# Substitutions in a minibinder against a Micromonospora glyoxalase

The target is a glyoxalase from Micromonospora. Its site consists of strands bearing aromatic, aliphatic and charged side chains, bordered by glycine-rich loops.

Target sequence: MTSTPVTWFEIGTDRPDEAQGFYAELFGWTFTEEGTAEGGSYRTTTAGEPTGIGGGIRALAEGAPGYAILYAEVADVAQACGRAEAAGGTVLTPPRTTPGGLTLALLRDPVGTHLGLFSSGATA

The 69-residue starting binder: GDAELAALAREQLRALRRMAFILFVIYFPIVDNGLELNDPRYFEVQAEFNRTRRRYHRVMAEIRRRRAQ

Computed backbone of the complex, before any changes:
Amino acid sequence: MTSTPVTWFEIGTDRPDEAQGFYAELFGWTFTEEGTAEGGSYRTTTAGEPTGIGGGIRALAEGAPGYAILYAEVADVAQACGRAEAAGGTVLTPPRTTPGGLTLALLRDPVGTHLGLFSSGATA
Amino acid sequence: GDAELAALAREQLRALRRMAFILFVIYFPIVDNGLELNDPRYFEVQAEFNRTRRRYHRVMAEIRRRRAQ
Repeated sequence: MTSTPVTWFEIGTDRPDEAQGFYAELFGWTFTEEGTAEGGSYRTTTAGEPTGIGGGIRALAEGAPGYAILYAEVADVAQACGRAEAAGGTVLTPPRTTPGGLTLALLRDPVGTHLGLFSSGATA
Repeated sequence: GDAELAALAREQLRALRRMAFILFVIYFPIVDNGLELNDPRYFEVQAEFNRTRRRYHRVMAEIRRRRAQ
């Protein structure tokens, strides 16, 4: 049996400052703001490291519904998307690859839940 | 020692994951097809990612070498 790890989480919200404050108060998370790109701010945290996983808060457009999503880390995102479709899932965002070879995709599982896939570039 | 190498590799891997999401989500968003990337911050993060990836692979190679002995 091979077990694919979840190695990142993302919280999407149209109220990122309030969300950051909530998690800092409740869990003691600390955040680093990573940019002002056109997609809005993104803040990262080392939530629960070294024993947990890291994650981020994505700022959404006003009124957009909030979400929490997990990212599973795979060596080959396109292949994993193919396997997901064969297993009854749906590819919502097809694999996109950066110039440096990092790939990310979004899926919906057969019962309607969203999840992400990505590569970290750590694979030899 | 070996414990220090393993801790260093884990730290590097966490940094690689963080930088991967920064590079992909903020500077190369999924929905922005065809955009030319000119933000100097993208290239700074990409350079640091590449340096960290090289260090990570060197540390992992040394770990494997010690385990083979």

Every structure here, like every gain, loss or tie in binding, is a computational estimate rather than a measurement. Substitutions are always in the binder, and each mutant is built from and compared with the working design, the best one so far.

## P29R

Binder P29, in helix 1, has no stable contact with the target. Is P29R likely to harm binding?

No, a large benefit is predicted, and P29R enters the working design. R29 lies against target G39 and G40, despite the like charge of target R58 nearby, and binder R41 gains a salt bridge to target E34. Removing proline may steady the helix, while a longer side chain reaches the loop.

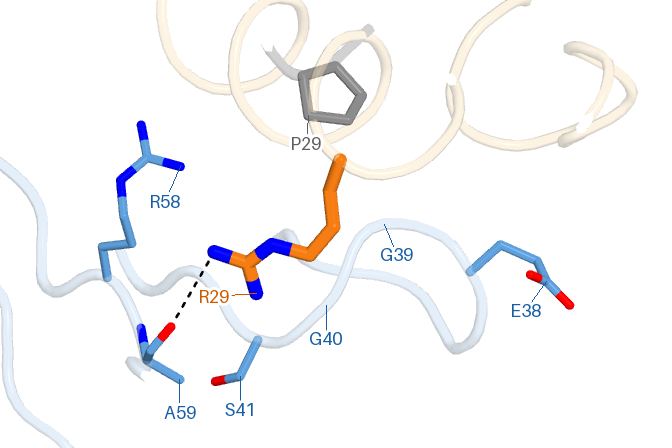
P29R beside target E38 to S41, R58 and A59, with the old side chain gray, the new one orange and target residues blue. Dashes in these pictures mark polar contacts in a single prediction; the discussion ignores those that don't recur across predictions.

## F21I+L23V+Q46E

In helix 1, F21 meets target W8, Y42, Y71 and F118, and L23 meets target L102. In helix 2, Q46 grazes target G100. Is the F21I+L23V+Q46E mutant expected to bind less well?

Yes, far less well. I21 loses target Y71, while V23 and E46 keep their predecessors' contacts. Isoleucine may underfill the aromatic pocket, though no substitution can be singled out.

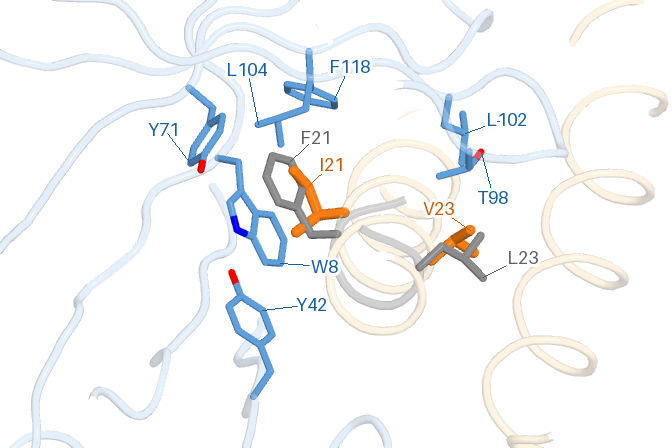
F21I+L23V with target W8, Y42, Y71, L102 and F118.

## R17L+Y27M+I30Q

Along helix 1, R17 touches target T7 and F118 and forms a salt bridge with E73. Binder Y27 rests on target T98 and P99, and I30 on target E38. Can R17L+Y27M+I30Q be regarded as beneficial?

No, it is predicted to be very detrimental. The mutant cannot be placed reliably on the target, so there are no new contacts to interpret.

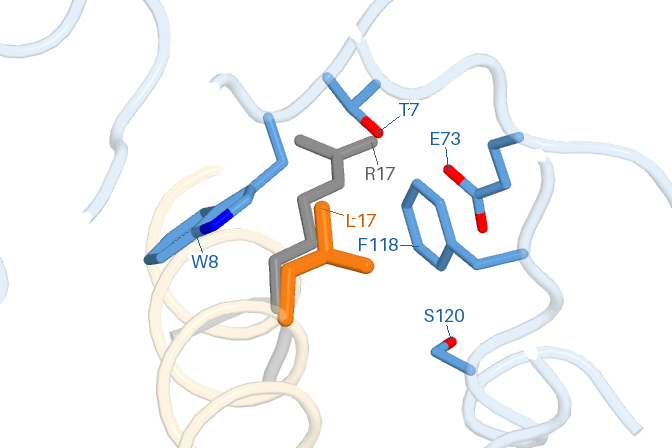
R17L with target T7, W8, E73 and F118.

## R17Y

Here only R17, the salt-bridge partner of target E73, changes. Does R17Y gain or lose affinity?

It loses a great deal of predicted affinity. Y17 contacts target T7, W8 and F118 and hydrogen-bonds to E73, but binder F21 loses target Y42 and F28 loses target T97. In this setting, a neutral hydrogen bond may not repay the lost charge pair.

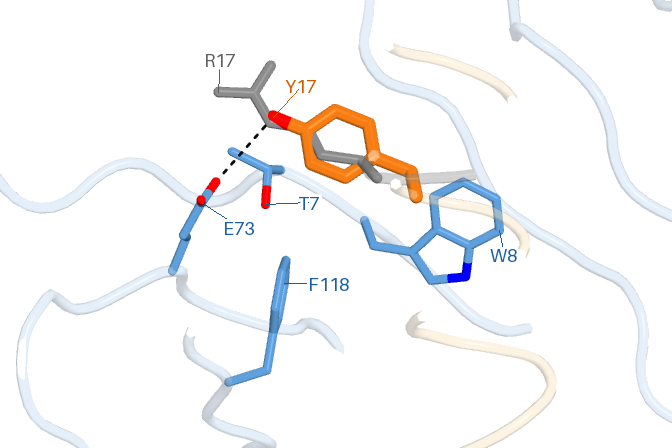
R17Y with target T7, W8, E73 and F118.

## R14H

Binder R14, in helix 1, leans on target loop residues E49 and P50. Is R14H good or bad for binding?

Very bad, as modelled. H14 only brushes target P50, and the binder shifts, losing contacts with target T36, G40 and Y42. The shorter side chain seems to hold this loop poorly here, which may reflect the shifted pose more than histidine itself.

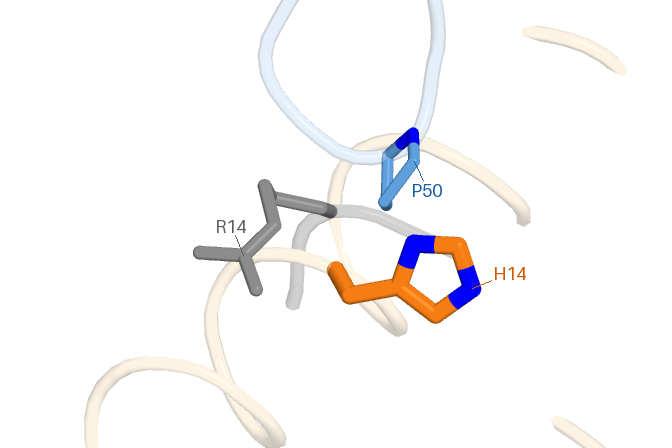
R14H near target P50, with the old binder laid onto the new pose.

## F24Y

Binder F24, in helix 1, sits among target T98, L102, T103, L104 and F118. Should F24Y be considered a downgrade?

Yes, predicted binding falls. Y24 picks up target R96 but leaves T103 and F118. A hydroxyl is costly to bury and may steer the ring away from this largely nonpolar patch.

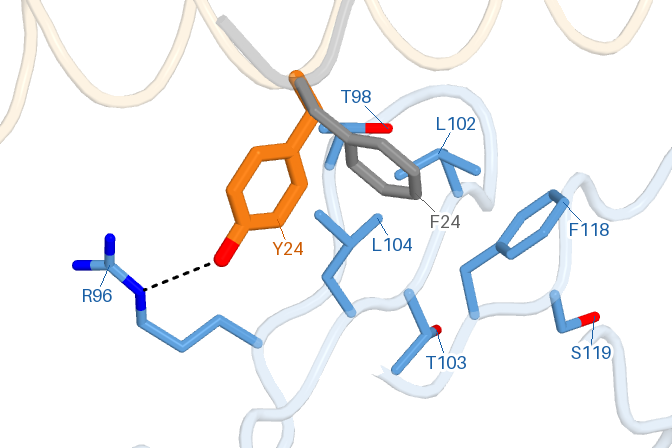
F24Y with target R96, T98, L102 to L104 and F118.

## I26L

Binder I26, in helix 1, rests against target T36. Is I26L likely to be harmful?

Yes, the computed loss is large. L26 merely skims target E34, and binder F28 loses target T97. Since the two side chains are isomers, the position of the branch probably matters to the fit.

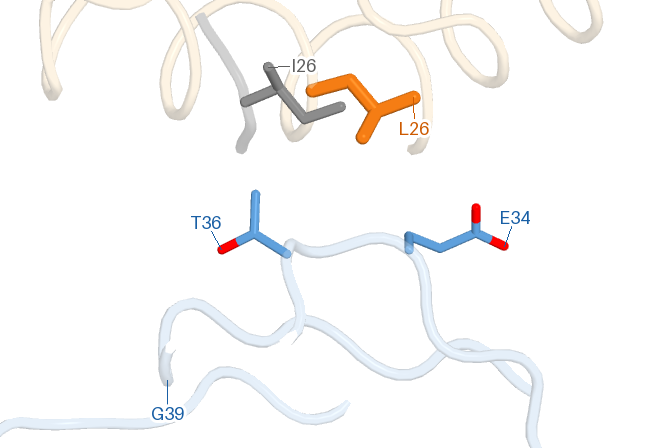
I26L with target E34, T36 and G39.

## F21R

Binder F21 occupies the pocket of target W8, Y42, Y71 and F118. Does the F21R mutant bind less well than the working design?

Yes, it is predicted to bind much less well, and no trustworthy binding arrangement emerges. Burying a charge among these rings is probably expensive.

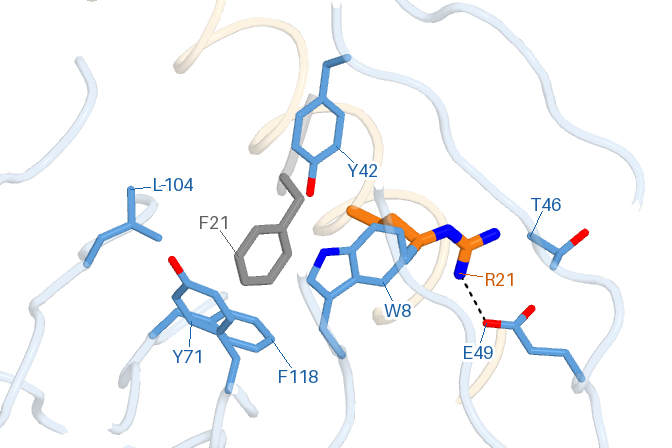
F21R with target W8, Y42, Y71 and F118.

## Q46L

Binder Q46, in helix 2, hardly reaches target G100. Can Q46L be expected to help engage the target?

No, it is strongly detrimental in the prediction. L46 has no lasting target contact, and binder I26 trades target T36 for G35. These small changes do not explain so large a loss.

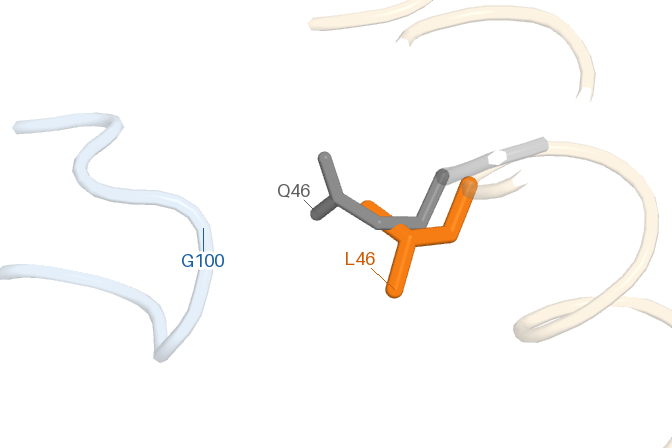
Q46L with target G100.

## R17Y+F24L+V25F

In helix 1, R17 pairs with target E73, F24 covers the patch around target L102, and V25 touches target Y42. Does R17Y+F24L+V25F gain or lose affinity?

Neither: predicted affinity is roughly conserved, and the working design stays. Y17 again hydrogen-bonds to target E73, L24 keeps only target L102 and L104, and F25 spreads across target E34 to T36 and G40 to Y42. Because R17Y alone is very damaging, its companions apparently compensate, perhaps through the new ring at position 25.

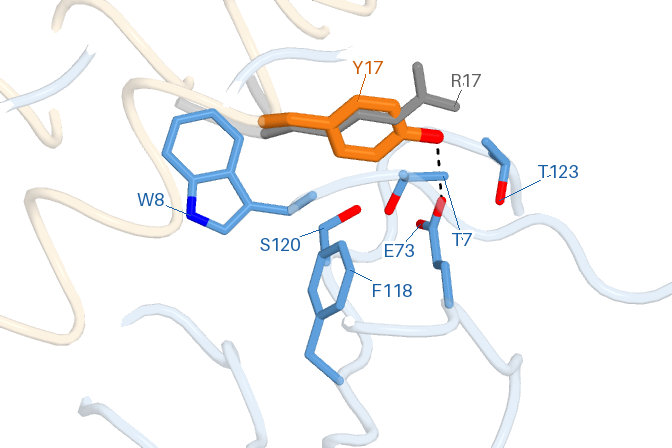
R17Y with target T7, W8, E73, F118, S120 and T123.

## R14Q+V25F+D39H

Binder R14 meets target E49 and P50, and V25 meets target Y42. D39, in the binder's connecting loop, hydrogen-bonds to target T36. Is R14Q+V25F+D39H good or bad for binding?

Good, by prediction, and all three join P29R in the working design. Q14 keeps target E49, and H39 hydrogen-bonds to the backbone of target T36. F25 covers target G35, T36, G40, S41, Y42 and R58. Glycines leave backbone exposed for a flat ring to lie on, making F25 a plausible contributor, though its effect is not isolated.

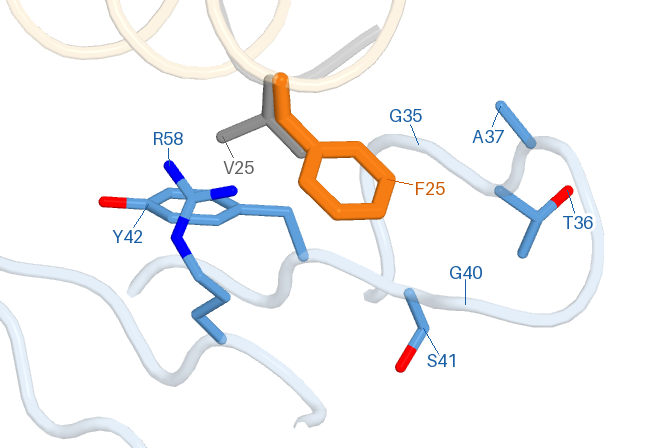
V25F with target G35, T36, G40, S41, Y42 and R58.

## L16K

Binder L16, in helix 1, makes glancing contact with target A122. Should L16K count as a downgrade?

Yes, a steep one in modelled binding. K16 hydrogen-bonds to target S120, but the binder moves and its F24 loses target T98, L102 and T103. A polar bond at the rim seems to come at the price of central packing.

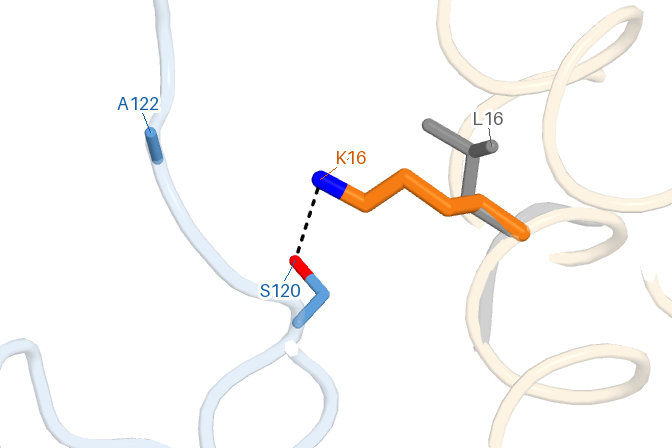
L16K with target S120 and A122.

## F21V+F24Y+R29K

Binder F21 fills the aromatic pocket and F24 the neighboring patch. R29 now touches target G40 and hydrogen-bonds to the backbone of target A37 and E38. Is F21V+F24Y+R29K likely to hurt binding?

Yes, the predicted harm is severe. V21 loses target Y71 and F118, Y24 loses target L102, T103 and F118, and K29 touches target T36 without the backbone bonds. The changes at 21 and 24 echo earlier losses, but each substitution's share is unknown.

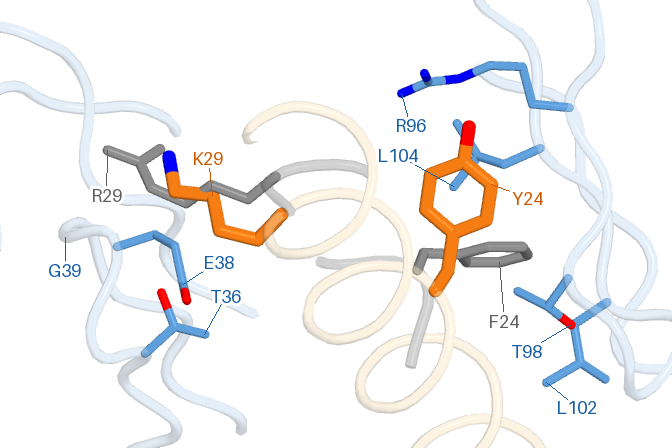
F24Y+R29K with target T36, E38, R96, T98, L102 and L104.

## F25N+R29F+H39M

Binder F25 lies across the surface around target G40, while binder R29 and H39 hydrogen-bond to target backbone from T36 to E38. Does the F25N+R29F+H39M mutant bind less well?

Yes, its computed binding is weaker. N25 retains only target Y42, F29 only target G40, and M39 has no persistent partner. Reduced packing and lost hydrogen bonds may both contribute.

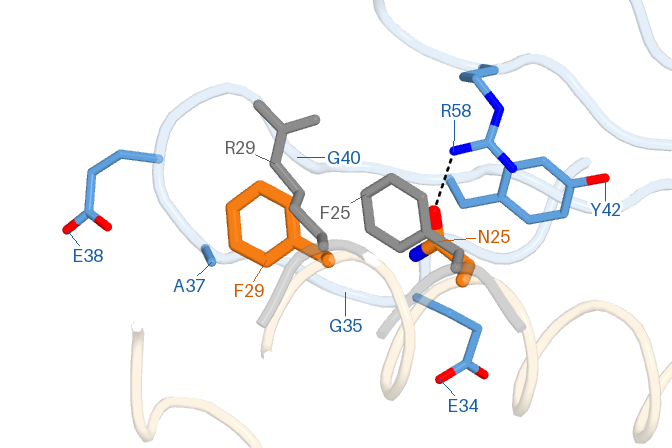
F25N+R29F with target G35, A37, E38, G40, Y42 and R58.

## R17F+Y42Q+Y56F

Binder R17 pairs with target E73 and contacts T7, W8 and F118. In helix 2, the binder's own Y42 grazes target T98 to G100, and its Y56 grazes target A122. Can R17F+Y42Q+Y56F be called beneficial?

No, it is predicted to be highly detrimental, and the binder's placement becomes uncertain. Phenylalanine offers target E73 neither charge nor hydrogen bond, a possible cause, although the helix 2 substitutions may matter too.

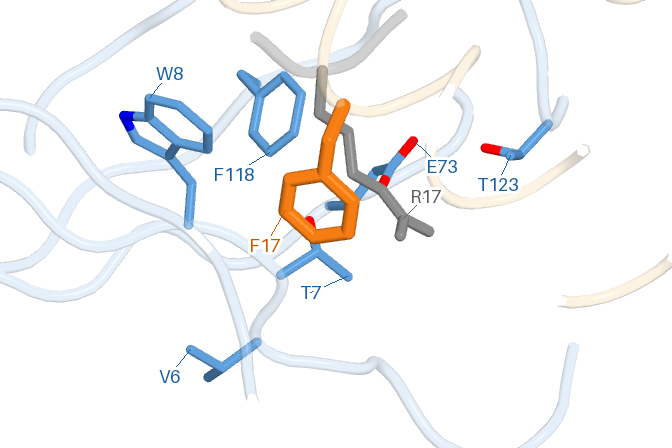
R17F near target T7, W8, E73 and F118, with the mutant laid onto the earlier design's pose.

## Q14H+R29Y+H39N

Binder Q14 touches target E49, R29 bonds to the backbone of target A37 and E38, and H39 to that of target T36. Does Q14H+R29Y+H39N gain or lose affinity?

Neither: modelled affinity is about the same, and the working design stands. H14 hydrogen-bonds to target E49 and the P50 backbone. Y29 meets target T36 and G40 and bonds to the E38 backbone, while N39 makes no regular contact. The new bonds may offset those lost. Histidine at 14, so costly on its own earlier, appears to depend on its surroundings.

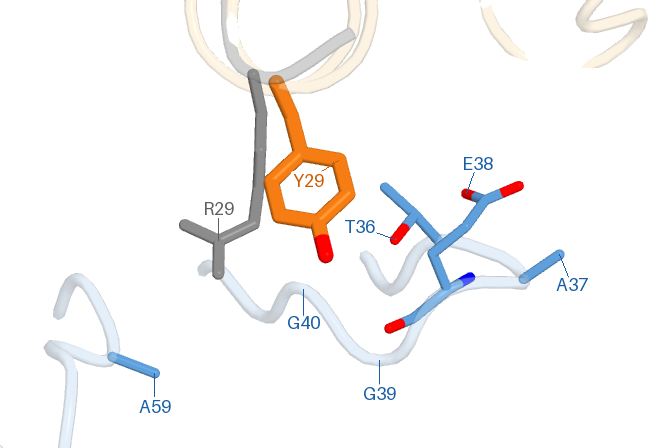
R29Y with target T36 to G40 and A59.

## The resulting design

The best design carries R14Q+V25F+P29R+D39H. It is predicted to bind far better than the start, with a confidently modelled interface.

Its sequence: GDAELAALAREQLQALRRMAFILFFIYFRIVDNGLELNHPRYFEVQAEFNRTRRRYHRVMAEIRRRRAQ

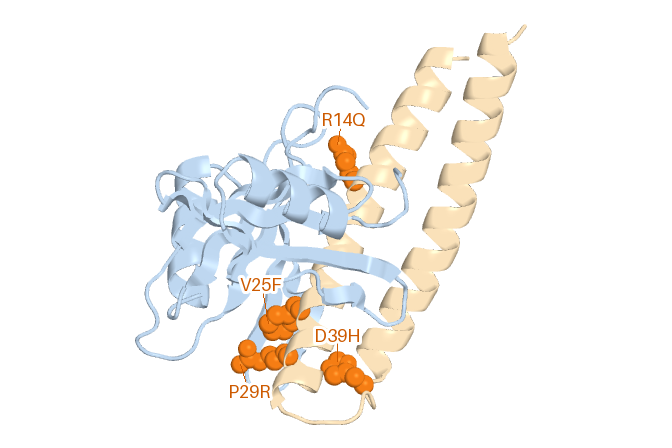
The final complex, with the target pale blue, the binder pale orange and side chains that differ from the start as orange spheres.

## What this target wants

The predictions favor an interface carried by helix 1, with phenylalanine at 21 in the target's aromatic pocket, at 24 against target L102 and L104, and probably at 25 over target G35, G40 and Y42. Isoleucine is preferred to leucine at binder position 26.

Around this core, they favor arginine at 17 to pair with target E73, and a long hydrogen-bond donor at 29, arginine or possibly tyrosine, for the backbone near target E38. Binder position 14 suits a polar side chain that stays in touch with target E49.

They disfavor a small or charged residue at binder position 21, a hydroxyl at 24, lysine at 16 and, less certainly, a nonpolar residue at 17. Even binder Q46, scarcely in contact, is not safely replaced by leucine.